A nanobody against a Burkholderiales hemerythrin-like protein

The target was a hemerythrin-like domain-containing protein from Burkholderiales, possibly one domain of a longer chain, and the starting design was a 116-residue nanobody.

Target sequence: MDISRFMDHHVDILHSIREMRDHSKAGVAEHAGEISRAIMKLRSKVSLHLATENKVMYPAIYALQDPEITKLAHGFQDEMDGLARAFDGFCRRWRQARAVAEDPEGFRNDANTVIKALHQRIQRENMHFYPRLIQAA

Starting design: EVQLVESGGGLVQAGGSLGLSCSASGLLFIIYRTGWYRQAPGKQREFVARIRGSGRIDYADTVKGRFTISRDNAKNTVYLQMNSLKPEDTAVYYCSSKIVEGEEYWGQGTLVTVSS

A model of the two together, with the target as the first chain:
């Protein structure tokens, strides 16, 4: 199983998160256009990544019939339902530059919850999940 | 900073009902696996109920049919409704949230006393 493809997706996603955070630090209302565009790019990258994980990675993991890796994969897969819903809600709330510009504090609070969780999920996968998949291959 | 705060504990007669709640700051319960555990004096902490990010629920056999766990995502709050309470349910009830390969967080606990 080729884990490098999924790690490449993570690099792209983390780059988009950093772009959004840099615009936010420079001024949420002043950079609302850049922020909303960064959110839409992030949405596209996350959607591709999740679809690929669900259709390719998880089925391949379960086909290994390895109890320890299967237990770990079940844990990560179960958590993704909640994260995906929270992220979809975030993207819908902030996809319009006007919405971001009119409520900068609300955007910051929401991002500090949802985007932080996405970032931490990627880090946990990189540090604790993907290395075990590489060793098993 | 993550904090979990339980509330709703108190004194109740056997056969009665009590509702507990757990509120969080610094994490979202829709993402985390959140549960209730209890510890009676002189005993080990034991599992009571858990709700996963997906909405899947598990109960300890000793509380099935009497207790109901639920989650309100808008309020970021997890509830435990306890019905048909018995003196054996007397314990400090703790809210706990964890995420795979990550930190585990605990609240301070709330005391439930069931008098006979």

The nanobody sat against target helices using all three binding loops. In CDR1, L28, I30 and I31 rested on target T113, R85 and L83, respectively. In CDR2, R52 lay against target D78 and S54 hydrogen-bonded to it. In CDR3, I99 met target E79 and R124, while V100 covered target G75, F76 and E79 and made backbone hydrogen bonds to E79 and R124. Its neighbor E101 lay across target L72, F76 and H128. Framework R71 stood near the like-charged target R85.

All structures and binding effects here are computed estimates that experiments would have to confirm. Numbering is sequential along each chain, with no antibody scheme, and every edit is to the nanobody.

Step 1. In simulations, the V100P and E101G variant was predicted to bind far less favorably than the starting design. No reliable pose emerged. Proline lacks a backbone NH, which may have disrupted the hydrogen bonds from position 100 to target E79 and R124, while glycine removed the side chain lying on target L72, F76 and H128.

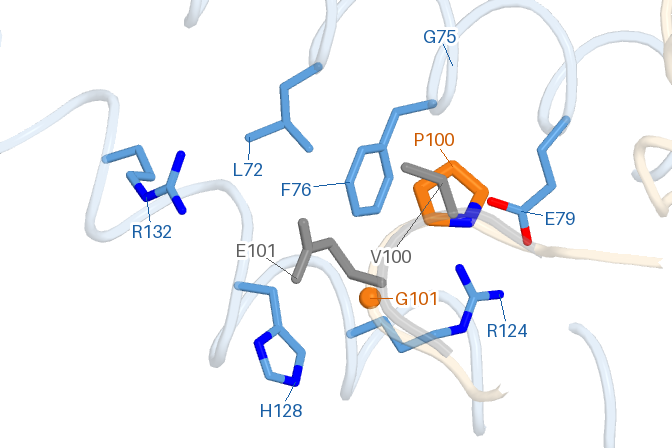
V100P and E101G near target F76, E79, R124 and H128, with old side chains in gray, new ones in orange and target residues in blue. Here and below, any dashes link polar atoms that lie close in one sampled model; only those that persist from model to model count as bonds in the text.

Step 2. For S54N with E101I, predicted binding was lower. Isoleucine kept glutamate's contacts with target L72, F76 and H128. Asparagine only grazed target D78, D81 and R85, losing serine's hydrogen bond to D78, and the binder's R52 also left D78. This loosening of CDR2 seemed the likelier cause.

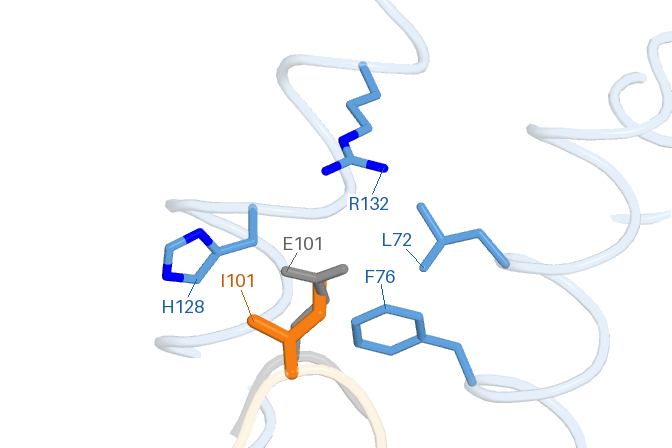
E101I beside target L72, F76 and H128.

Step 3. I30E with E101G had a roughly neutral influence on predicted binding, and the starting design was retained. Where I30 had rested on target R85, E30 only brushed G82, R85 and A86. G101 traded its side-chain contacts for a backbone hydrogen bond to target H128, and the binder's G53 and S54 gained backbone bonds to target D78. Since E101G was tolerated here, proline became the stronger suspect in step 1.

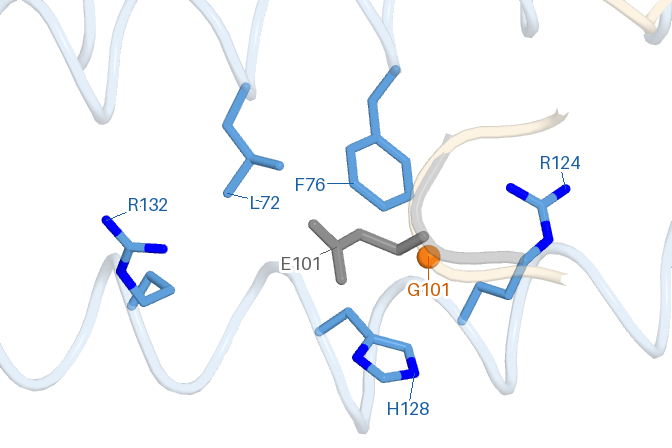
E101G near target L72, F76 and H128.

Step 4. The I30Q and G53Q variant was modelled to bind less favorably than the best design so far. Position 30 shifted from target R85 to A86. In CDR2, G53 had hardly reached target D78 and G82, whereas Q53 pressed against D78 and E79 and made a backbone bond to R85. However, the binder's R52 and S54 both lost hold of target D78, suggesting that the longer side chain displaced its neighbors.

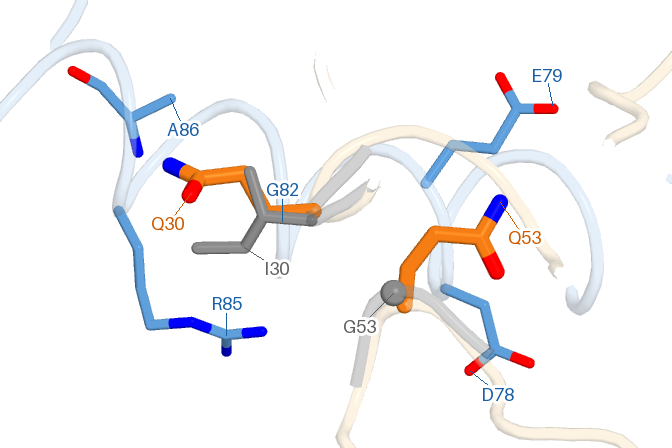
G53Q and I30Q with target D78, E79, R85 and A86.

Step 5. For G53F with E101I, computed binding was far lower. The model could not place the nanobody with confidence. E101I had kept its contacts in step 2, so suspicion fell on phenylalanine, whose ring may not have fitted where glycine approached target D78 and G82.

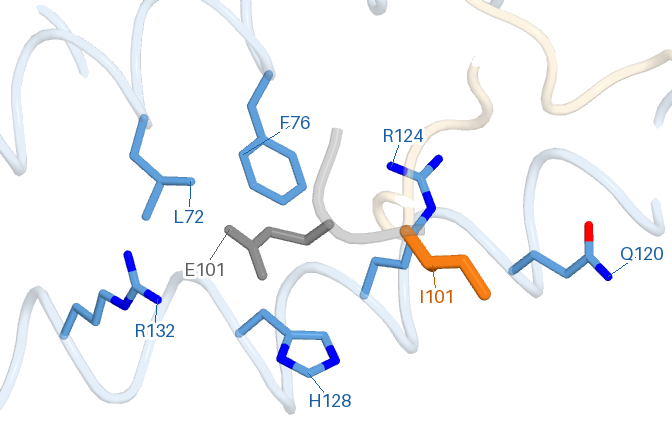
E101I, laid onto the earlier design's pose, near target L72, F76 and H128.

Step 6. S54Y with I99D strongly disfavored predicted binding. There was no dependable pose to inspect. Tyrosine replaced the small hydrogen-bond partner of target D78 with a bulky ring, and aspartate put a negative charge where I99 had touched target E79 and R124. Either crowding or repulsion from E79 could have been responsible.

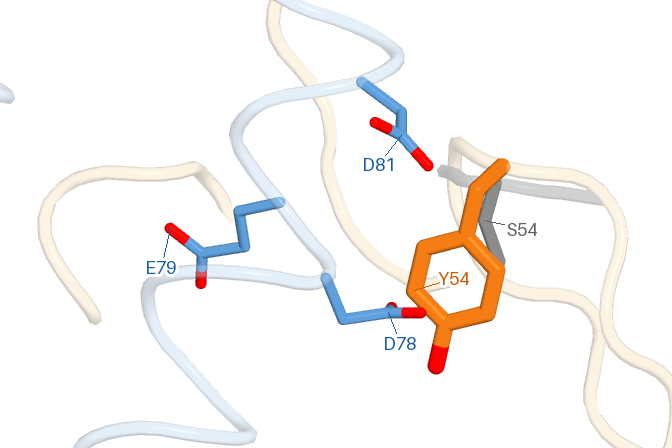
S54Y, overlaid on the earlier design's pose, beside target D78, E79 and D81.

Step 7. The G53A and V100I variant was computed to bind about as favorably as the best design so far, and it was not carried forward. A53 made backbone bonds to target D78 and R85 and touched E79. I100 preserved all of valine's interactions and also reached target L72. Both sites apparently had room for one more carbon, though the added contacts brought no clear gain.

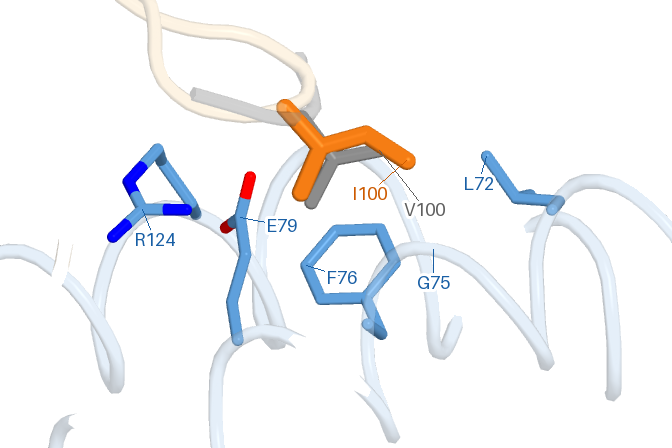
V100I among target L72, G75, F76, E79 and R124.

Step 8. For I30E with E103G, predicted binding was higher, and this became the best design so far. Isoleucine had offered target R85 only a nonpolar surface, whereas glutamate formed a salt bridge with it and also lay against target G82. Position 103 in CDR3 had no lasting target contact before or after. The salt bridge was an attractive explanation, but I30E had neither formed it nor brought a net gain in step 3, so E103G may have contributed by changing the loop's flexibility or charge.

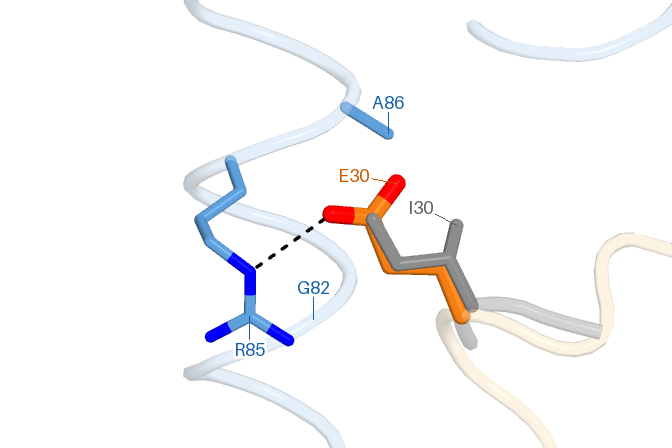
I30E beside target G82, R85 and A86.

Step 9. E30Y with V100R heavily disfavored modelled binding. No trustworthy pose remained. Tyrosine could not replace the new salt bridge to target R85. Arginine put a long, charged side chain where compact valine had covered target G75 and F76, probably a poor match for that nonpolar patch.

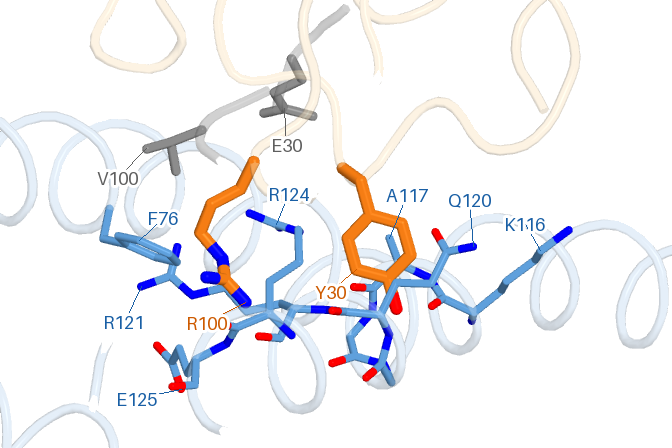
V100R and E30Y, placed on the earlier design's pose, with target F76, Q120, R121 and R124.

Step 10. The R52N and G53D variant was predicted to bind far less favorably than the best design so far. Its placement was uncertain. R52 had lain against target D78, and G53 by then made backbone bonds to target D78 and R85. Removing a positive charge and adding a negative one plausibly set CDR2 against the acidic target residues D78, E79 and D81.

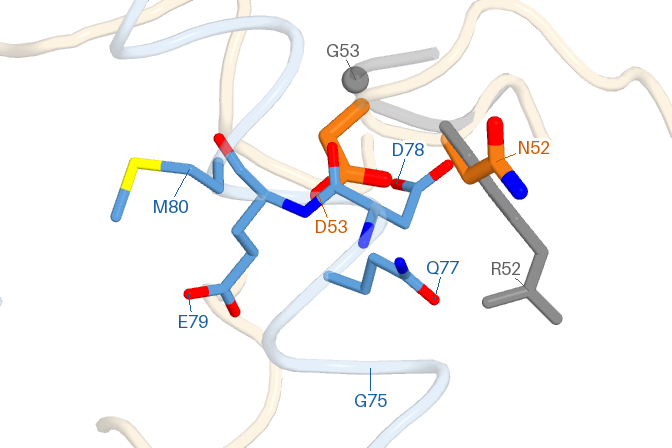
G53D and R52N, laid onto the earlier design's pose, near target D78 and E79.

Step 11. For G53L with I99T, modelled binding was much lower. No convincing complex formed. Threonine shortened the side chain that had met target E79 and R124, while leucine added bulk where the binder's backbone bonded to target D78 and R85. Crowding at position 53 would fit the earlier steps, although I99T could not be cleared.

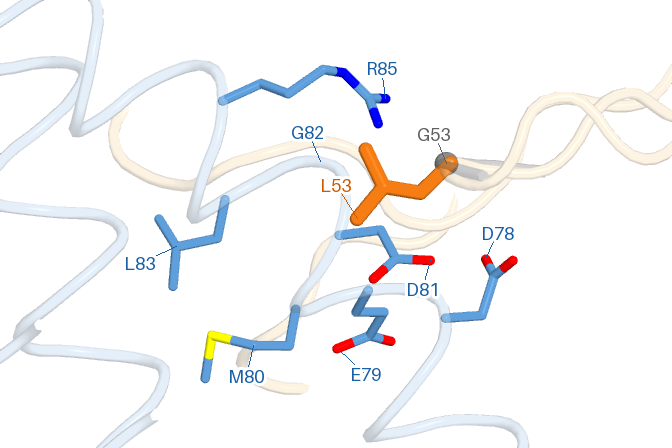
G53L, overlaid on the earlier design's pose, among target D78, E79, G82 and R85.

Step 12. I31N with V100K strongly disfavored computed binding. The pose was again unresolved. I31 in CDR1 had rested on target L83, and V100 on target G75, F76 and E79. Both edits replaced hydrophobic side chains with ones that are costly to remove from water, which may explain the loss.

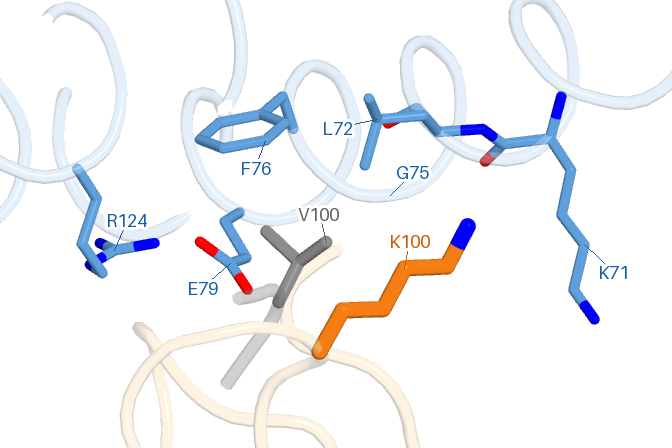
V100K, placed on the earlier design's pose, near target G75, F76, E79 and R124.

Step 13. In simulations, the E30Q and S54T variant was predicted to bind less favorably than the best design so far. Glutamine, similar in size to glutamate but uncharged, lost the salt bridge to target R85 and rested on A86. Threonine touched target D78 and D81 but lost serine's side-chain and backbone bonds to D78, despite keeping a hydroxyl. Two polar anchors disappeared together, so their shares were unclear.

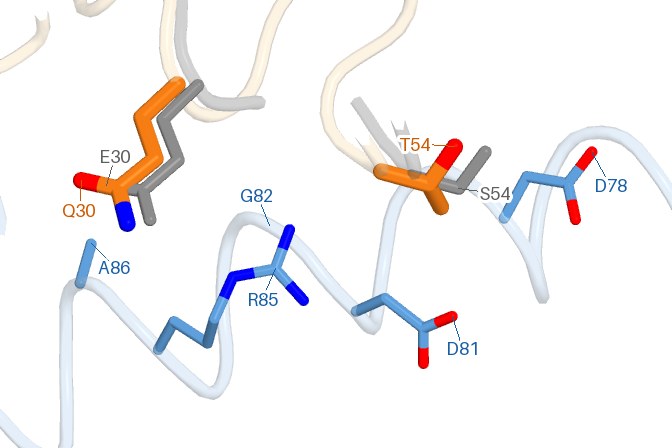
E30Q and S54T with target D78, D81, R85 and A86.

Step 14. For G26S with I99Q, predicted binding was higher, and both edits joined the best design so far. Position 26 in CDR1 had no persistent target contact in either form. Q99 only skimmed target E79, Q120 and R124, where isoleucine had sat firmly against E79 and R124. Elsewhere, the binder's I31 gained target G82, Y32 gained E79 and S54 gained D81, while E30 lost G82. The benefit may have come from this resettling of the loops, since the edited residues' own contacts did not explain it.

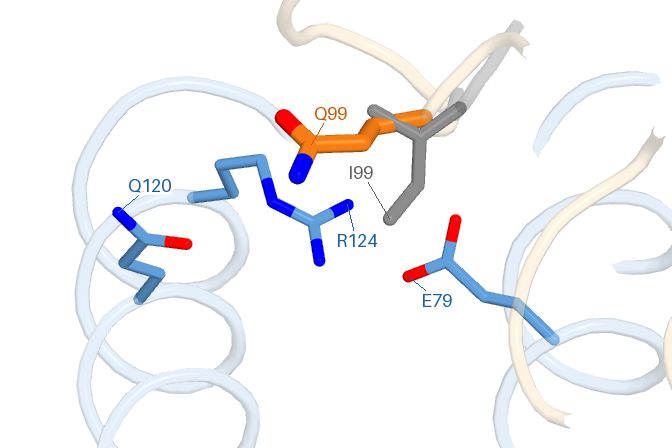
I99Q near target E79, Q120 and R124.

Step 15. E30I with V100G greatly disfavored predicted binding. The model found no settled pose. Restoring isoleucine gave up the salt bridge to target R85, but the starting design had held a pose without it. That pointed more toward glycine, which removed valine's cover of target G75 and F76 and may have loosened the backbone bonded to target E79 and R124.

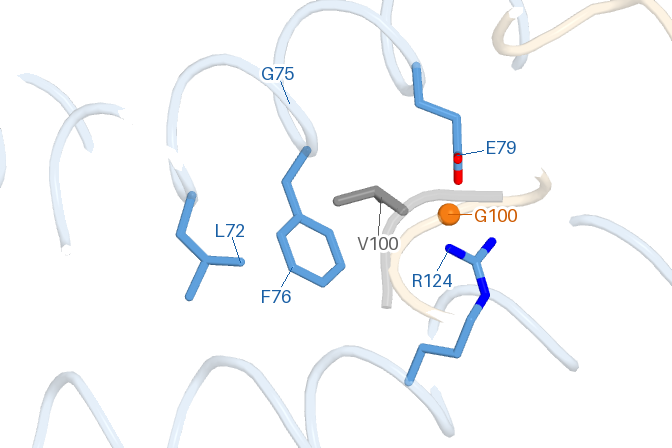
V100G, laid onto the earlier design's pose, beside target G75, F76, E79 and R124.

Step 16. The Y32N and S54R variant was computed to bind far less favorably than the best design so far. It had no reliable placement. Asparagine removed the CDR1 ring lying against target E79, and arginine replaced the serine next to target D81. A positive charge might seem suited to this acidic stretch, but its bulk, the missing ring or both apparently outweighed any attraction.

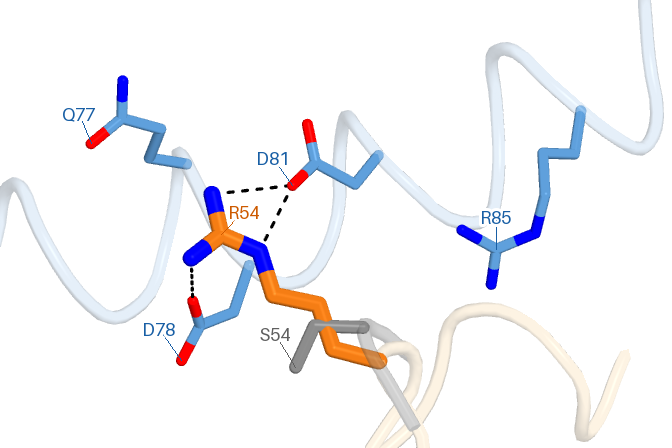
S54R near target Q77, D78, D81 and R85.

Step 17. For L28P with G102T, predicted binding was far lower. L28 had touched target T113 and V114, and proline kept only T113. In CDR3, threonine rested against target R124, which G102 had merely grazed. These modest contact changes did not account for so large a drop, though both edits could have restricted the shapes available to their loops.

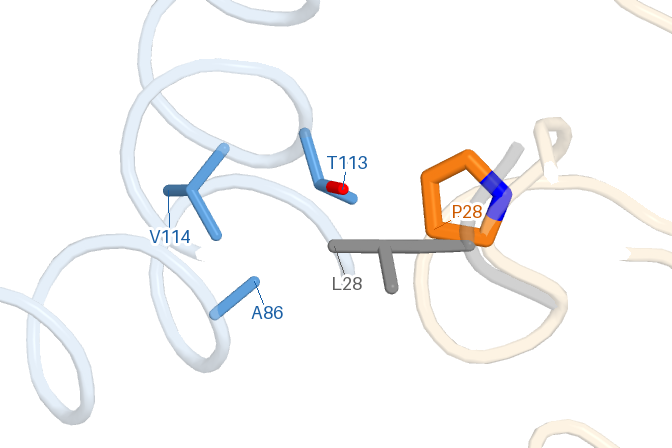
L28P beside target A86, T113 and V114.

Step 18. F29L with E101A favored predicted binding, and both edits were kept. Position 29 in CDR1 made no sustained target contact with either side chain. Alanine at 101 lost target L72 but kept F76 and H128, and the binder's E30 gained a backbone bond to target R85. Removing a charge beside F76 may have helped, as might a subtle reshaping of CDR1, but neither edit was tested alone.

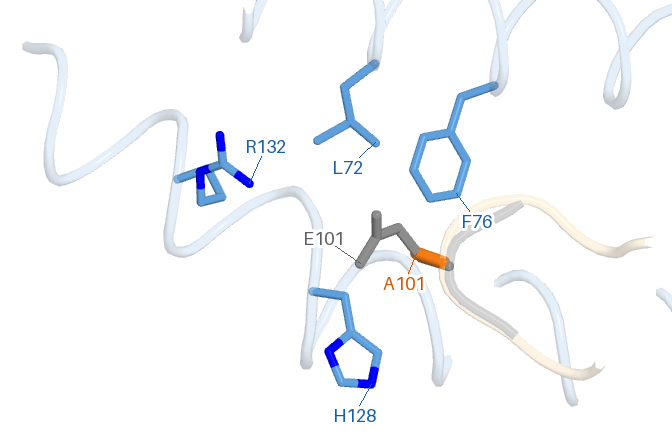
E101A near target L72, F76 and H128.

The design from step 18 was the best overall, carrying G26S, F29L, I30E, I99Q, E101A and E103G. It had a confidently modelled interface and was predicted to bind far better than the start.

Final design: EVQLVESGGGLVQAGGSLGLSCSASSLLLEIYRTGWYRQAPGKQREFVARIRGSGRIDYADTVKGRFTISRDNAKNTVYLQMNSLKPEDTAVYYCSSKQVAGGEYWGQGTLVTVSS

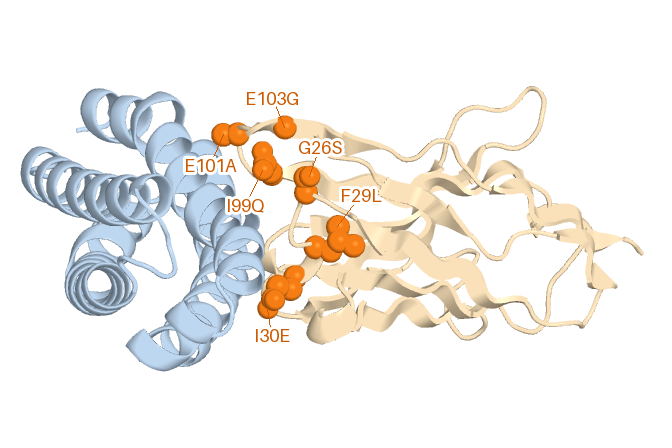
The final complex, with the target in pale blue, the binder in pale orange and side chains that differ from the start as orange spheres.

The predictions favored a binder anchored through all three loops, although paired edits make each single-position preference an inference. In CDR3, they favored valine or isoleucine at 100, covering target G75 and F76 with the backbone bonded to target E79 and R124. Variants with proline, glycine, lysine or arginine there all fared far worse. Alanine sufficed at 101 against target F76 and H128, and glutamine was accommodated at 99 beside target R124.

In CDR1, the predictions favored glutamate at 30 to pair with target R85, hydrophobic L28 and I31 against target T113, V114 and L83, and Y32 against target E79. In CDR2, they favored R52, glycine or alanine at 53, and serine at 54, all gathered around target D78. The changes to avoid were larger side chains at 53 or 54, negative charge near target D78 and E79, and proline at 28 or 100.